The target is a DUF3077 domain-containing protein from Pseudomonas.

Target sequence: MTKKLVPDPPTSSPVPIAAHDLNHFEMQLNQVYDVLRCATAIAYECADNLQGQPRDLAMGSMHLIGHARKMVHELLDQLQPVVPDTDGLAN

Starting minibinder: GKEIKMSEKELEELLKNQSIMAYRIFRLAQRKYDNDPSIKPKIIVKLDKNGEIIIFPAEIEGKTYRLAKEGAEKEKDYSTINFEFSPENQ

Folding the sequences together gives this model.
């Protein structure tokens, strides 16, 4: 029996993500955002204490981290529809 | 009501422990301010005598949010946190 060279497509039965799972993913993305904020600060401090080519490398890393952080920011905007309504204070 | 001061970290933990929706709104405000400090979100928290949140009004980028317990408008004995974002909190 020969195996297919191209895998079968994934099951097409969509399973809606429950609201608590969306909250969990959002909280995880917020943690990633915080990690990237910290990494930006570390890269900034490194660059501030360096000169010449090492400083240029630290600045480059800071810009790359900033780009990743902006991507996470945009994902969070797409995942968190802002509802102006009152939902109450209960968890 | 009495006004009290709370650090950004203290307020974040308070909201996280009492209301996932208030916490999510506060996190949104933090991120918006981080990306554009001129936005200056307005975050207010009203607490009852037991330190439990009774009203959470917020304004972020011109949009308003208000979370409140049932009967919150009738509470007369509350404390207020007026939280201001600043560069030292980032």
């Amino acid at each position: 029996m020969t195996k297919k060279l191209v895998p079968d497509p994934p099951t097409s039965s969509p399973v809606p993500i429950a609201a608590h799972d969306l909250n969990h993913f959002e909280m995880q993305l917020n943690q990633v955002y915080d990690v990237l904020r910290c990494a930006t600060a570390i890269a900034y401090e490194c660059a501030d204490n360096l000169q010449g080519q090492p400083r240029d490398l630290a600045m480059g890393s800071m810009h790359l981290i900033g780009h990743a952080r902006k991507m996470v920011h945009e994902l969070l905007d797409q995942l968190q529809p802002v509802v102006p309504d009152t939902d109450g204070l209960a968890n | 009501g009495k006004e009290i001061k709370m650090s950004e970290k203290e307020l974040e933990e308070l909201l996280k422990n009492q209301s996932i929706m208030a916490y999510r709104i506060f996190r949104l405000a933090q991120r918006k301010y981080d990306n554009d400090p001129s936005i200056k979100p307005k975050i207010i928290v009203k607490l009852d005598k037991n330190g439990e949140i009774i009203i959470f009004p917020a304004e972020i980028e011109g949009k308003t949010y208000r979370l409140a317990k049932e009967g919150a408008e009738k509470e007369k004995d509350y404390s207020t946190i007026n939280f201001e974002f600043s560069p030292e909190n980032q």

All structures here, and all judgments of whether binding rises, falls or holds, are computed rather than measured.

## Mutant 1: Arg24→Gln + Arg27→Tyr

Both arginines sit on the binder's second helix. Arg24 forms a salt bridge with target Glu26, while Arg27 pairs with target Asp34 and contacts target Asn30. Predicted affinity is much lower than for the starting design, which remains the incumbent. No reliable binding mode emerges, plausibly because neutral replacements cannot complement those acids.

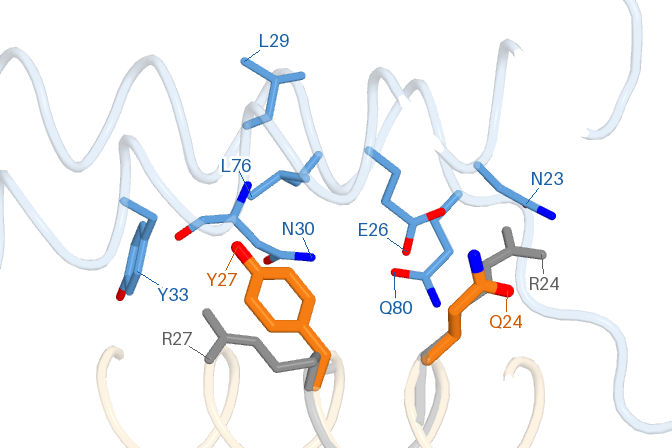
Arg24→Gln + Arg27→Tyr overlaid on the earlier pose near target Glu26 and Asn30, with old side chains gray, new ones orange and target residues blue. These views use one predicted model apiece and draw its polar contacts as dashes; the text counts only contacts that most of the models share.

## Mutant 2: Arg24→Pro + Leu67→Tyr

Binder Arg24 also hydrogen-bonds to target Asn23 and Gln80, and Leu67, on strand 4, rests against target Thr86 and Leu89. Predicted affinity falls sharply, and the complex is uncertain. Proline removes the charge and may also distort the helix.

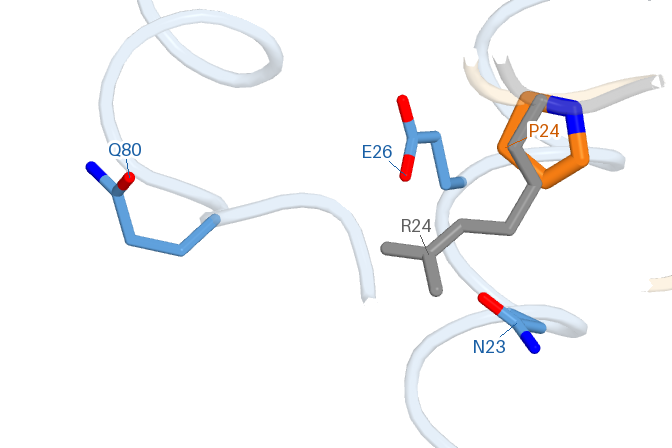
Arg24→Pro beside target Asn23, Glu26 and Gln80.

## Mutant 3: Lys16→Leu + Gln18→His + Arg31→Asn

On helix 1, binder Lys16 and Gln18 only graze the target. Arg31, on helix 2, lies against target Tyr33, His73 and Leu76 and pairs with Asp77. This mutant has far lower predicted affinity and no dependable placement. Asparagine is probably too short to span that patch, and it lacks the charge.

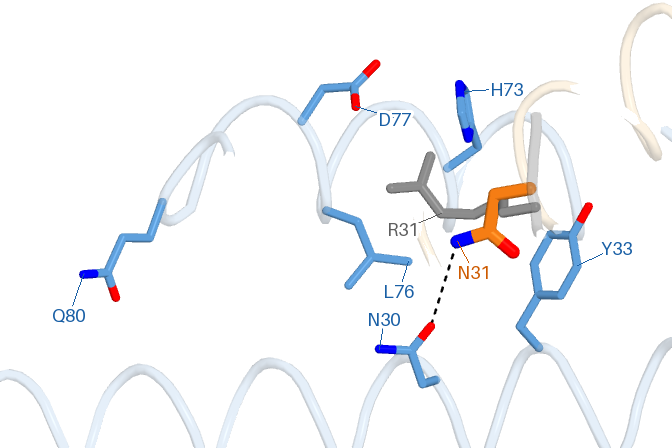
Arg31→Asn among target Tyr33, His73, Leu76 and Asp77.

## Mutant 4: Asp34→Glu + Tyr65→Met + Leu67→Met

The binder's own Asp34, on helix 2, hydrogen-bonds to target Tyr33 and pairs with target Arg37 and Arg69. Strand residues Tyr65 and Leu67 meet the target's tail at Val82, Thr86 and Leu89. Predicted affinity is lower. The new contacts are unresolved, so either the longer acid or altered strand packing could be responsible.

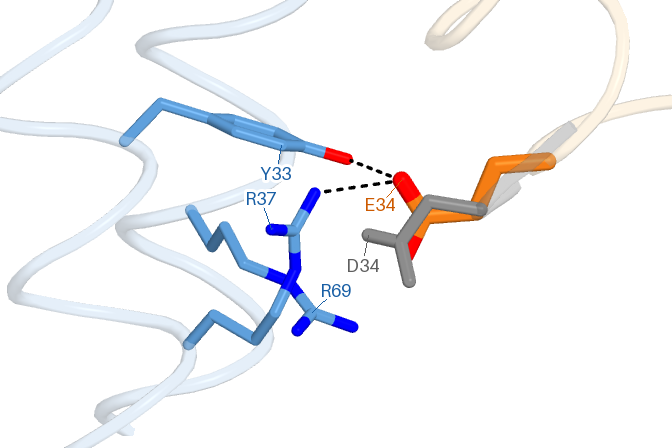
Asp34→Glu facing target Tyr33, Arg37 and Arg69.

## Mutant 5: Ile20→Ser + Arg27→Asn

Binder Ile20, early in helix 2, touches target Met27 and Asn91, and Arg27 holds target Asp34. The pair lowers predicted affinity and leaves the docking unclear. Losing the positive charge is a reasonable suspect, although serine also gives up nonpolar surface.

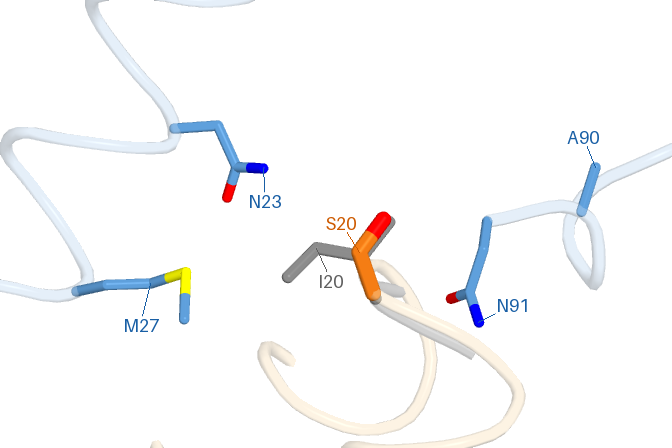
Ile20→Ser near target Met27 and Asn91.

## Mutant 6: Ile25→Val + Glu52→Asn + Ile53→Val

Binder Ile25, on helix 2, brushes target Gln80. Of the loop residues, Glu52 has no persistent partner and Ile53 touches target Leu89. Predicted affinity is much higher, and this becomes the incumbent.

Val25 only skims target Val82, and neither loop replacement keeps a contact. Binder Arg24 now leans on target Val82 and hydrogen-bonds to the backbone of target Gln80, while some contact with target Tyr33 is lost. A better-seated helix might help, but the contacts do not explain so large a gain.

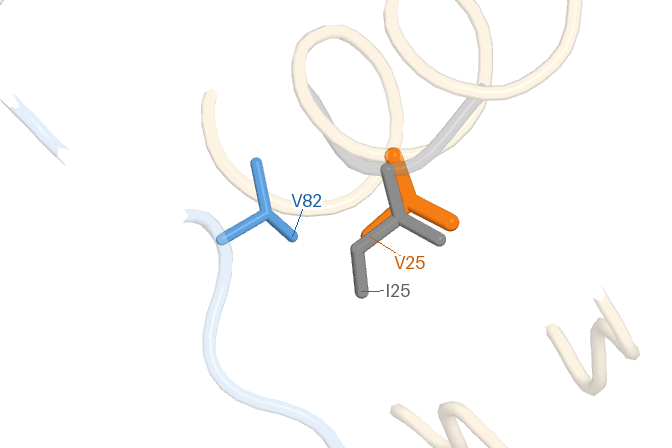
Ile25→Val next to target Val82.

## Mutant 7: Ile20→Val + Arg27→Lys

In the new incumbent, Ile20 touches target Asn23 and Met27, and Arg27 still engages target Asn30 and Asp34. Predicted affinity comes out higher, so both replacements are carried forward.

Val20 makes no lasting contact, while Lys27 keeps the packing and salt bridge without the backbone hydrogen bond. Target Arg37 gains a salt bridge from binder Glu8 and packing from binder Gln30, though binder Asp34 loses its bridge to target Arg69. Lysine may permit this adjustment while preserving the charge, but its effect is not separated from valine's.

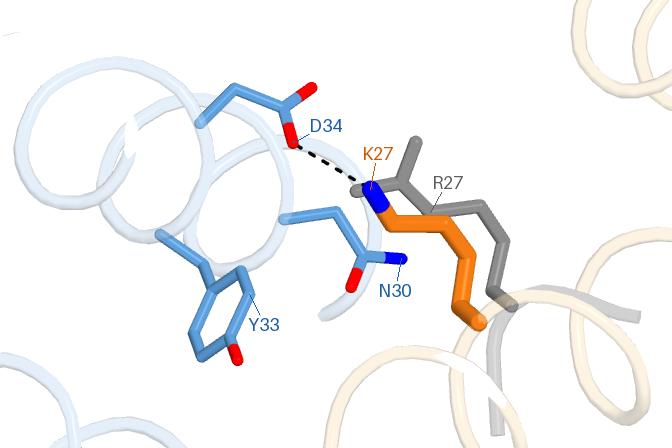
Arg27→Lys beside target Asn30, Tyr33 and Asp34.

## Mutant 8: Lys27→Met + Tyr65→Leu

Binder Lys27 pairs with target Asp34, and Tyr65 now covers target Val82, Val83 and Pro84. The result is much lower predicted affinity. The binder shifts, with Met27 touching the target's Met27 and Asn30, and Leu65 losing target Val82. Binder Arg24 also loses contacts. The missing charge and ring probably outweigh a new bridge from binder Lys32 to target Asp77.

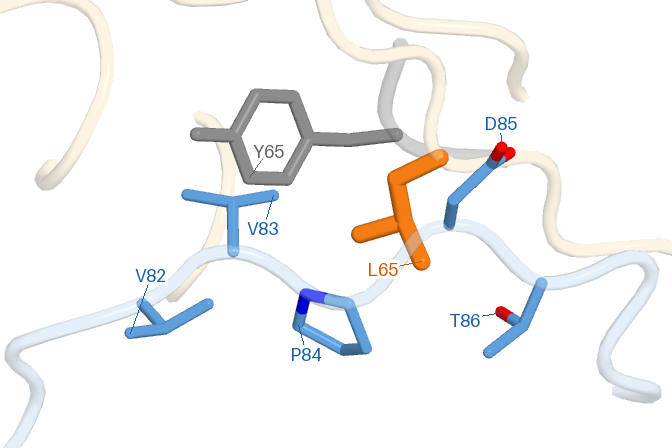
Tyr65→Leu along target Val82, Val83 and Pro84.

## Mutant 9: Arg31→Glu + Asn35→Thr + Arg66→Thr

Binder Arg31 and Asn35, a helical turn apart, both hydrogen-bond to target His73, while strand residue Arg66 scarcely reaches target Asp85. Predicted affinity drops steeply, with no trustworthy complex. Glu31 would put an acid beside target Asp77, likely turning attraction into repulsion.

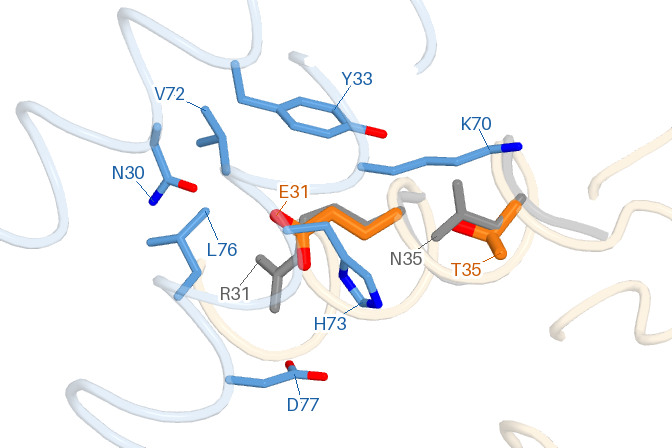
Arg31→Glu + Asn35→Thr overlaid on the incumbent's pose near target His73 and Asp77.

## Mutant 10: Lys27→Arg + Asn35→Glu

This restores arginine opposite target Asp34 and replaces an amide bonded to target His73. Predicted affinity is far lower. Arg27 keeps the salt bridge, but binder Glu8 and Gln30 let go of target Arg37. Glu35 touches target His73 without hydrogen bonding, suggesting that a neutral amide suits this spot better.

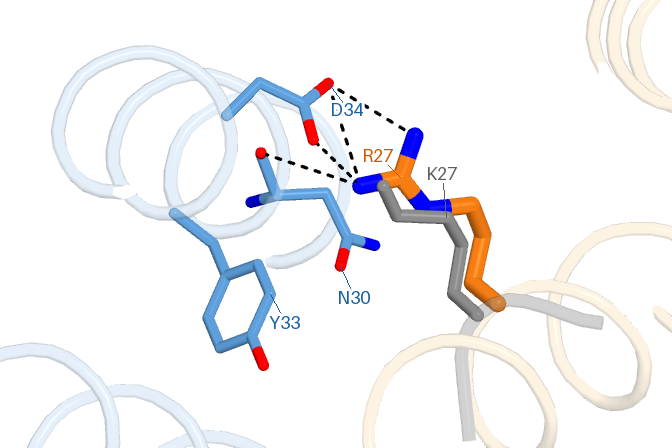
Lys27→Arg facing target Asn30 and Asp34.

## Mutant 11: Glu12→Asp + Tyr65→Thr + Asn89→His

Binder Glu12, on helix 1, sits near the like-charged target Asp34. Tyr65 covers target Val82 through Pro84, and loop residue Asn89 grazes target Arg37. Together the replacements lower predicted affinity greatly.

In a shifted complex, Asp12 retains the charge conflict, His89 meets target Tyr44, and Thr65 holds only target Val83. Binder Arg24 and Leu28 also lose target Val82, so the tyrosine ring may help organize that cluster.

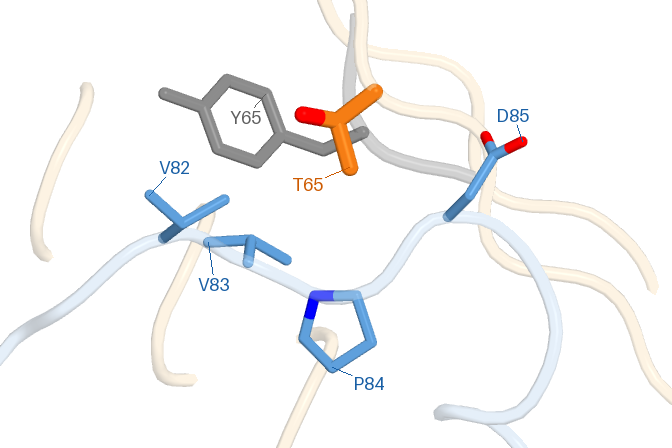
Tyr65→Thr along target Val82 through Asp85.

## Mutant 12: Lys16→Ser + Arg31→Tyr

Binder Lys16 lightly touches target Met27, whereas Arg31 stretches across target Tyr33 and His73 to Asp77. Predicted affinity is much lower, and the binder cannot be placed reliably. Tyrosine offers bulk without charge, which suggests that size alone is insufficient.

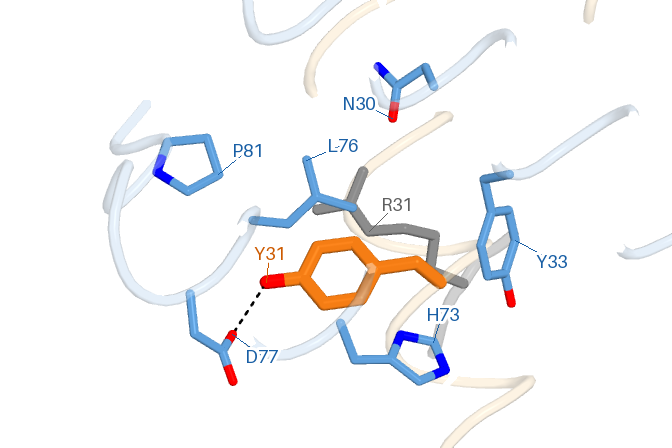
Arg31→Tyr among target Tyr33, His73 and Asp77.

## Mutant 13: Arg24→Leu + Tyr65→Leu

Binder Arg24 links target Glu26, Gln80 and Val82, and Tyr65 lies along the same target tail. With leucine at both, predicted affinity is far lower and the arrangement uncertain. Leucine can supply neither arginine's polar bonds nor tyrosine's flat face, and either loss could matter.

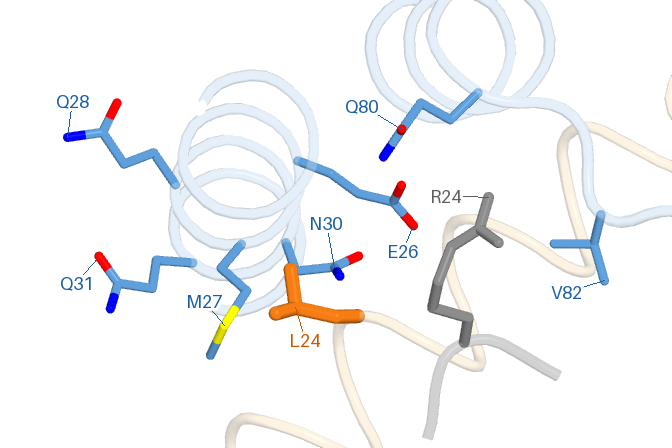
Arg24→Leu overlaid on the incumbent's pose near target Glu26, Gln80 and Val82.

## Mutant 14: Arg31→Asn + Tyr65→Asn

Binder Arg31 contacts the target's helices around Tyr33 and His73, and Tyr65 contacts its tail. A large fall in predicted affinity follows, without a well-defined complex. Short amides presumably leave both surfaces poorly covered.

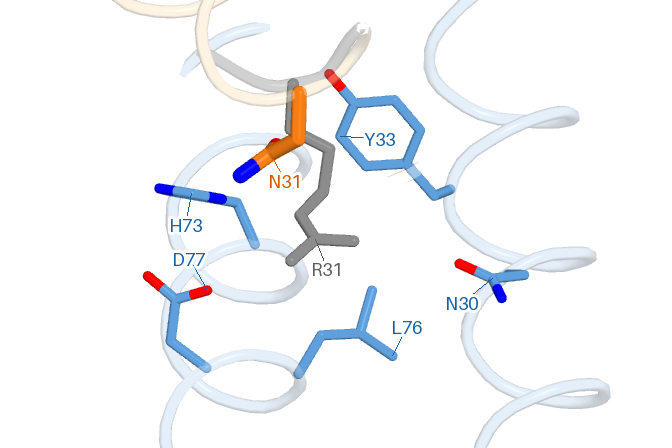
Arg31→Asn overlaid on the incumbent's pose near target Tyr33, His73 and Asp77.

## Mutant 15: Arg31→Gln + Lys32→Ser + Lys63→Glu

Binder Arg31 and Lys32 both lie against target His73, and strand residue Lys63 touches target Pro84. Predicted affinity is again much lower, with no credible docking. Removing so much positive charge probably suits the region around target Asp77 and Asp85 poorly.

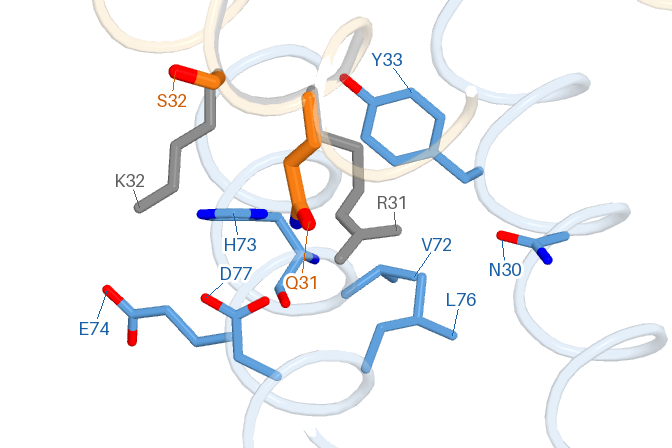
Arg31→Gln + Lys32→Ser overlaid on the incumbent's pose near target His73 and Asp77.

## Mutant 16: Lys27→Ala + Arg31→His

These binder residues form the salt bridges to target Asp34 and Asp77, respectively. Predicted affinity ends up far below the incumbent's. The geometry is unresolved, but neither alanine nor a mostly neutral histidine is likely to maintain those bridges.

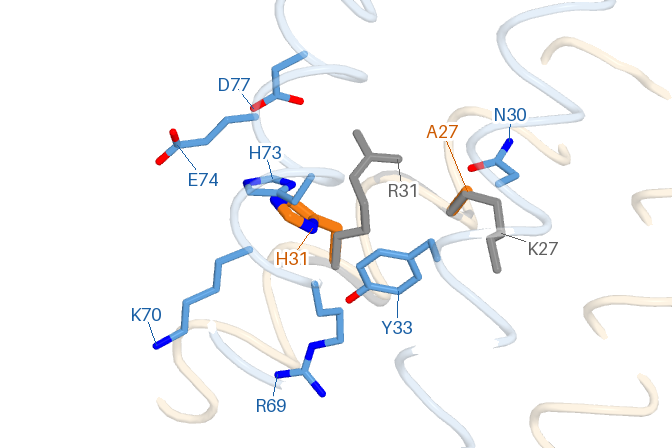
Lys27→Ala + Arg31→His overlaid on the incumbent's pose near target Asn30, His73 and Asp77.

## Mutant 17: Lys27→Arg + Asn89→Ala

Binder Lys27 engages target Asn30 and Asp34, while Asn89 makes only glancing contact with target Arg37. Predicted affinity is lower. Arg27 keeps lysine's partners, Ala89 has none, and binder Gln30 loses target Arg37, as in mutant 10. That recurrence suggests lysine fits better, and the steeper drop in mutant 10 hints at an added cost from Glu35.

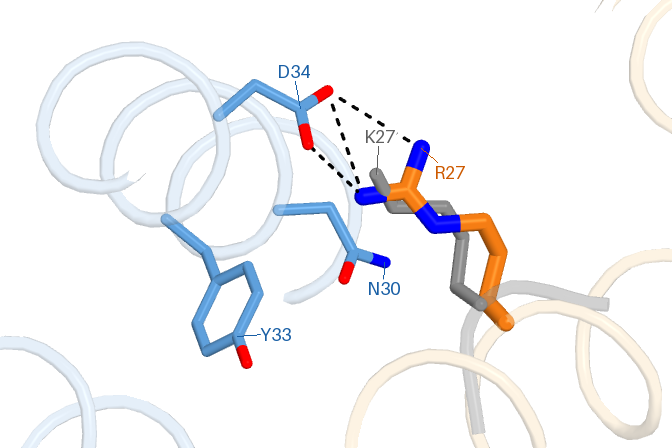
Lys27→Arg beside target Asn30, Tyr33 and Asp34.

## Mutant 18: Leu28→Ser + Asn89→Asp

Binder Leu28, on helix 2, sits against target Val82, and Asn89 is at the fringe near target Arg37. This mutant's predicted affinity is much lower. Neither replacement holds a contact, and binder Lys32 leaves target His73. Lost hydrophobic packing seems the likeliest cause.

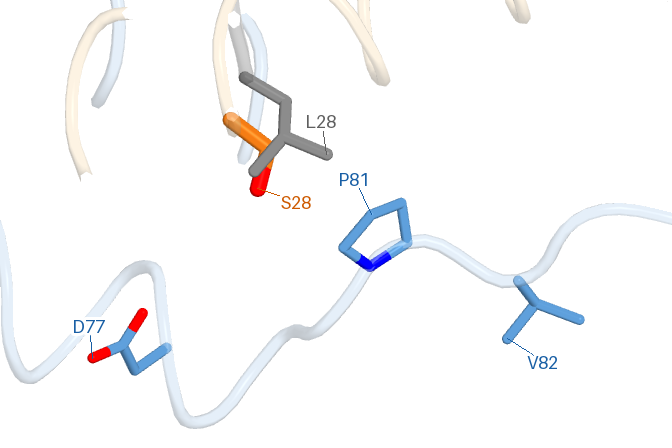
Leu28→Ser near target Asp77, Pro81 and Val82.

## Mutant 19: Lys27→Asn + Arg66→Asn

Binder Lys27 pairs with target Asp34, and Arg66 just brushes target Asp85. Predicted affinity is far lower, with no clear binding mode. As with the other neutral residues at binder position 27, the missing salt bridge is a plausible explanation.

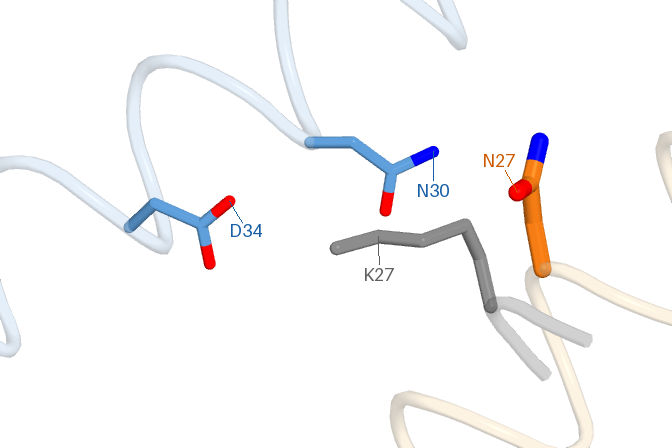
Lys27→Asn facing target Asn30 and Asp34.

## What the target wants

The best design is mutant 7, with much higher predicted affinity than the start and a confidently modelled interface. It carries Ile20→Val + Ile25→Val + Arg27→Lys + Glu52→Asn + Ile53→Val.

Final sequence: GKEIKMSEKELEELLKNQSVMAYRVFKLAQRKYDNDPSIKPKIIVKLDKNGNVIIFPAEIEGKTYRLAKEGAEKEKDYSTINFEFSPENQ

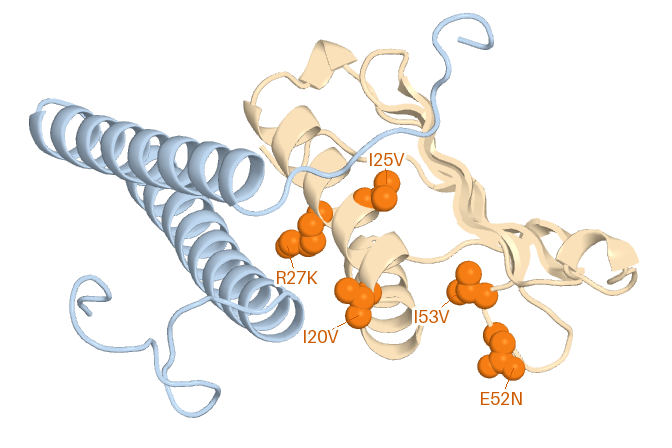
The final complex, with the target pale blue, the binder pale orange and side chains that differ from the start as orange spheres.

The predictions favor a binder helix that presents long, positive side chains to the target's acids: Arg24 to target Glu26, Lys27 to target Asp34, and Arg31 to target Asp77, with Arg31 also covering target Tyr33, His73 and Leu76. Further along, they favor keeping binder Asp34 opposite target Arg37 and neutral Asn35 opposite target His73. The target's tail around Val82 appears to want nonpolar cover from binder Leu28 and aromatic Tyr65.

Because every replacement came with others, these single-position preferences are inferences. The predictions argue against neutralizing binder positions 24, 27 or 31, placing an acid at 31 or 35, or shrinking the side chains at 28 or 65.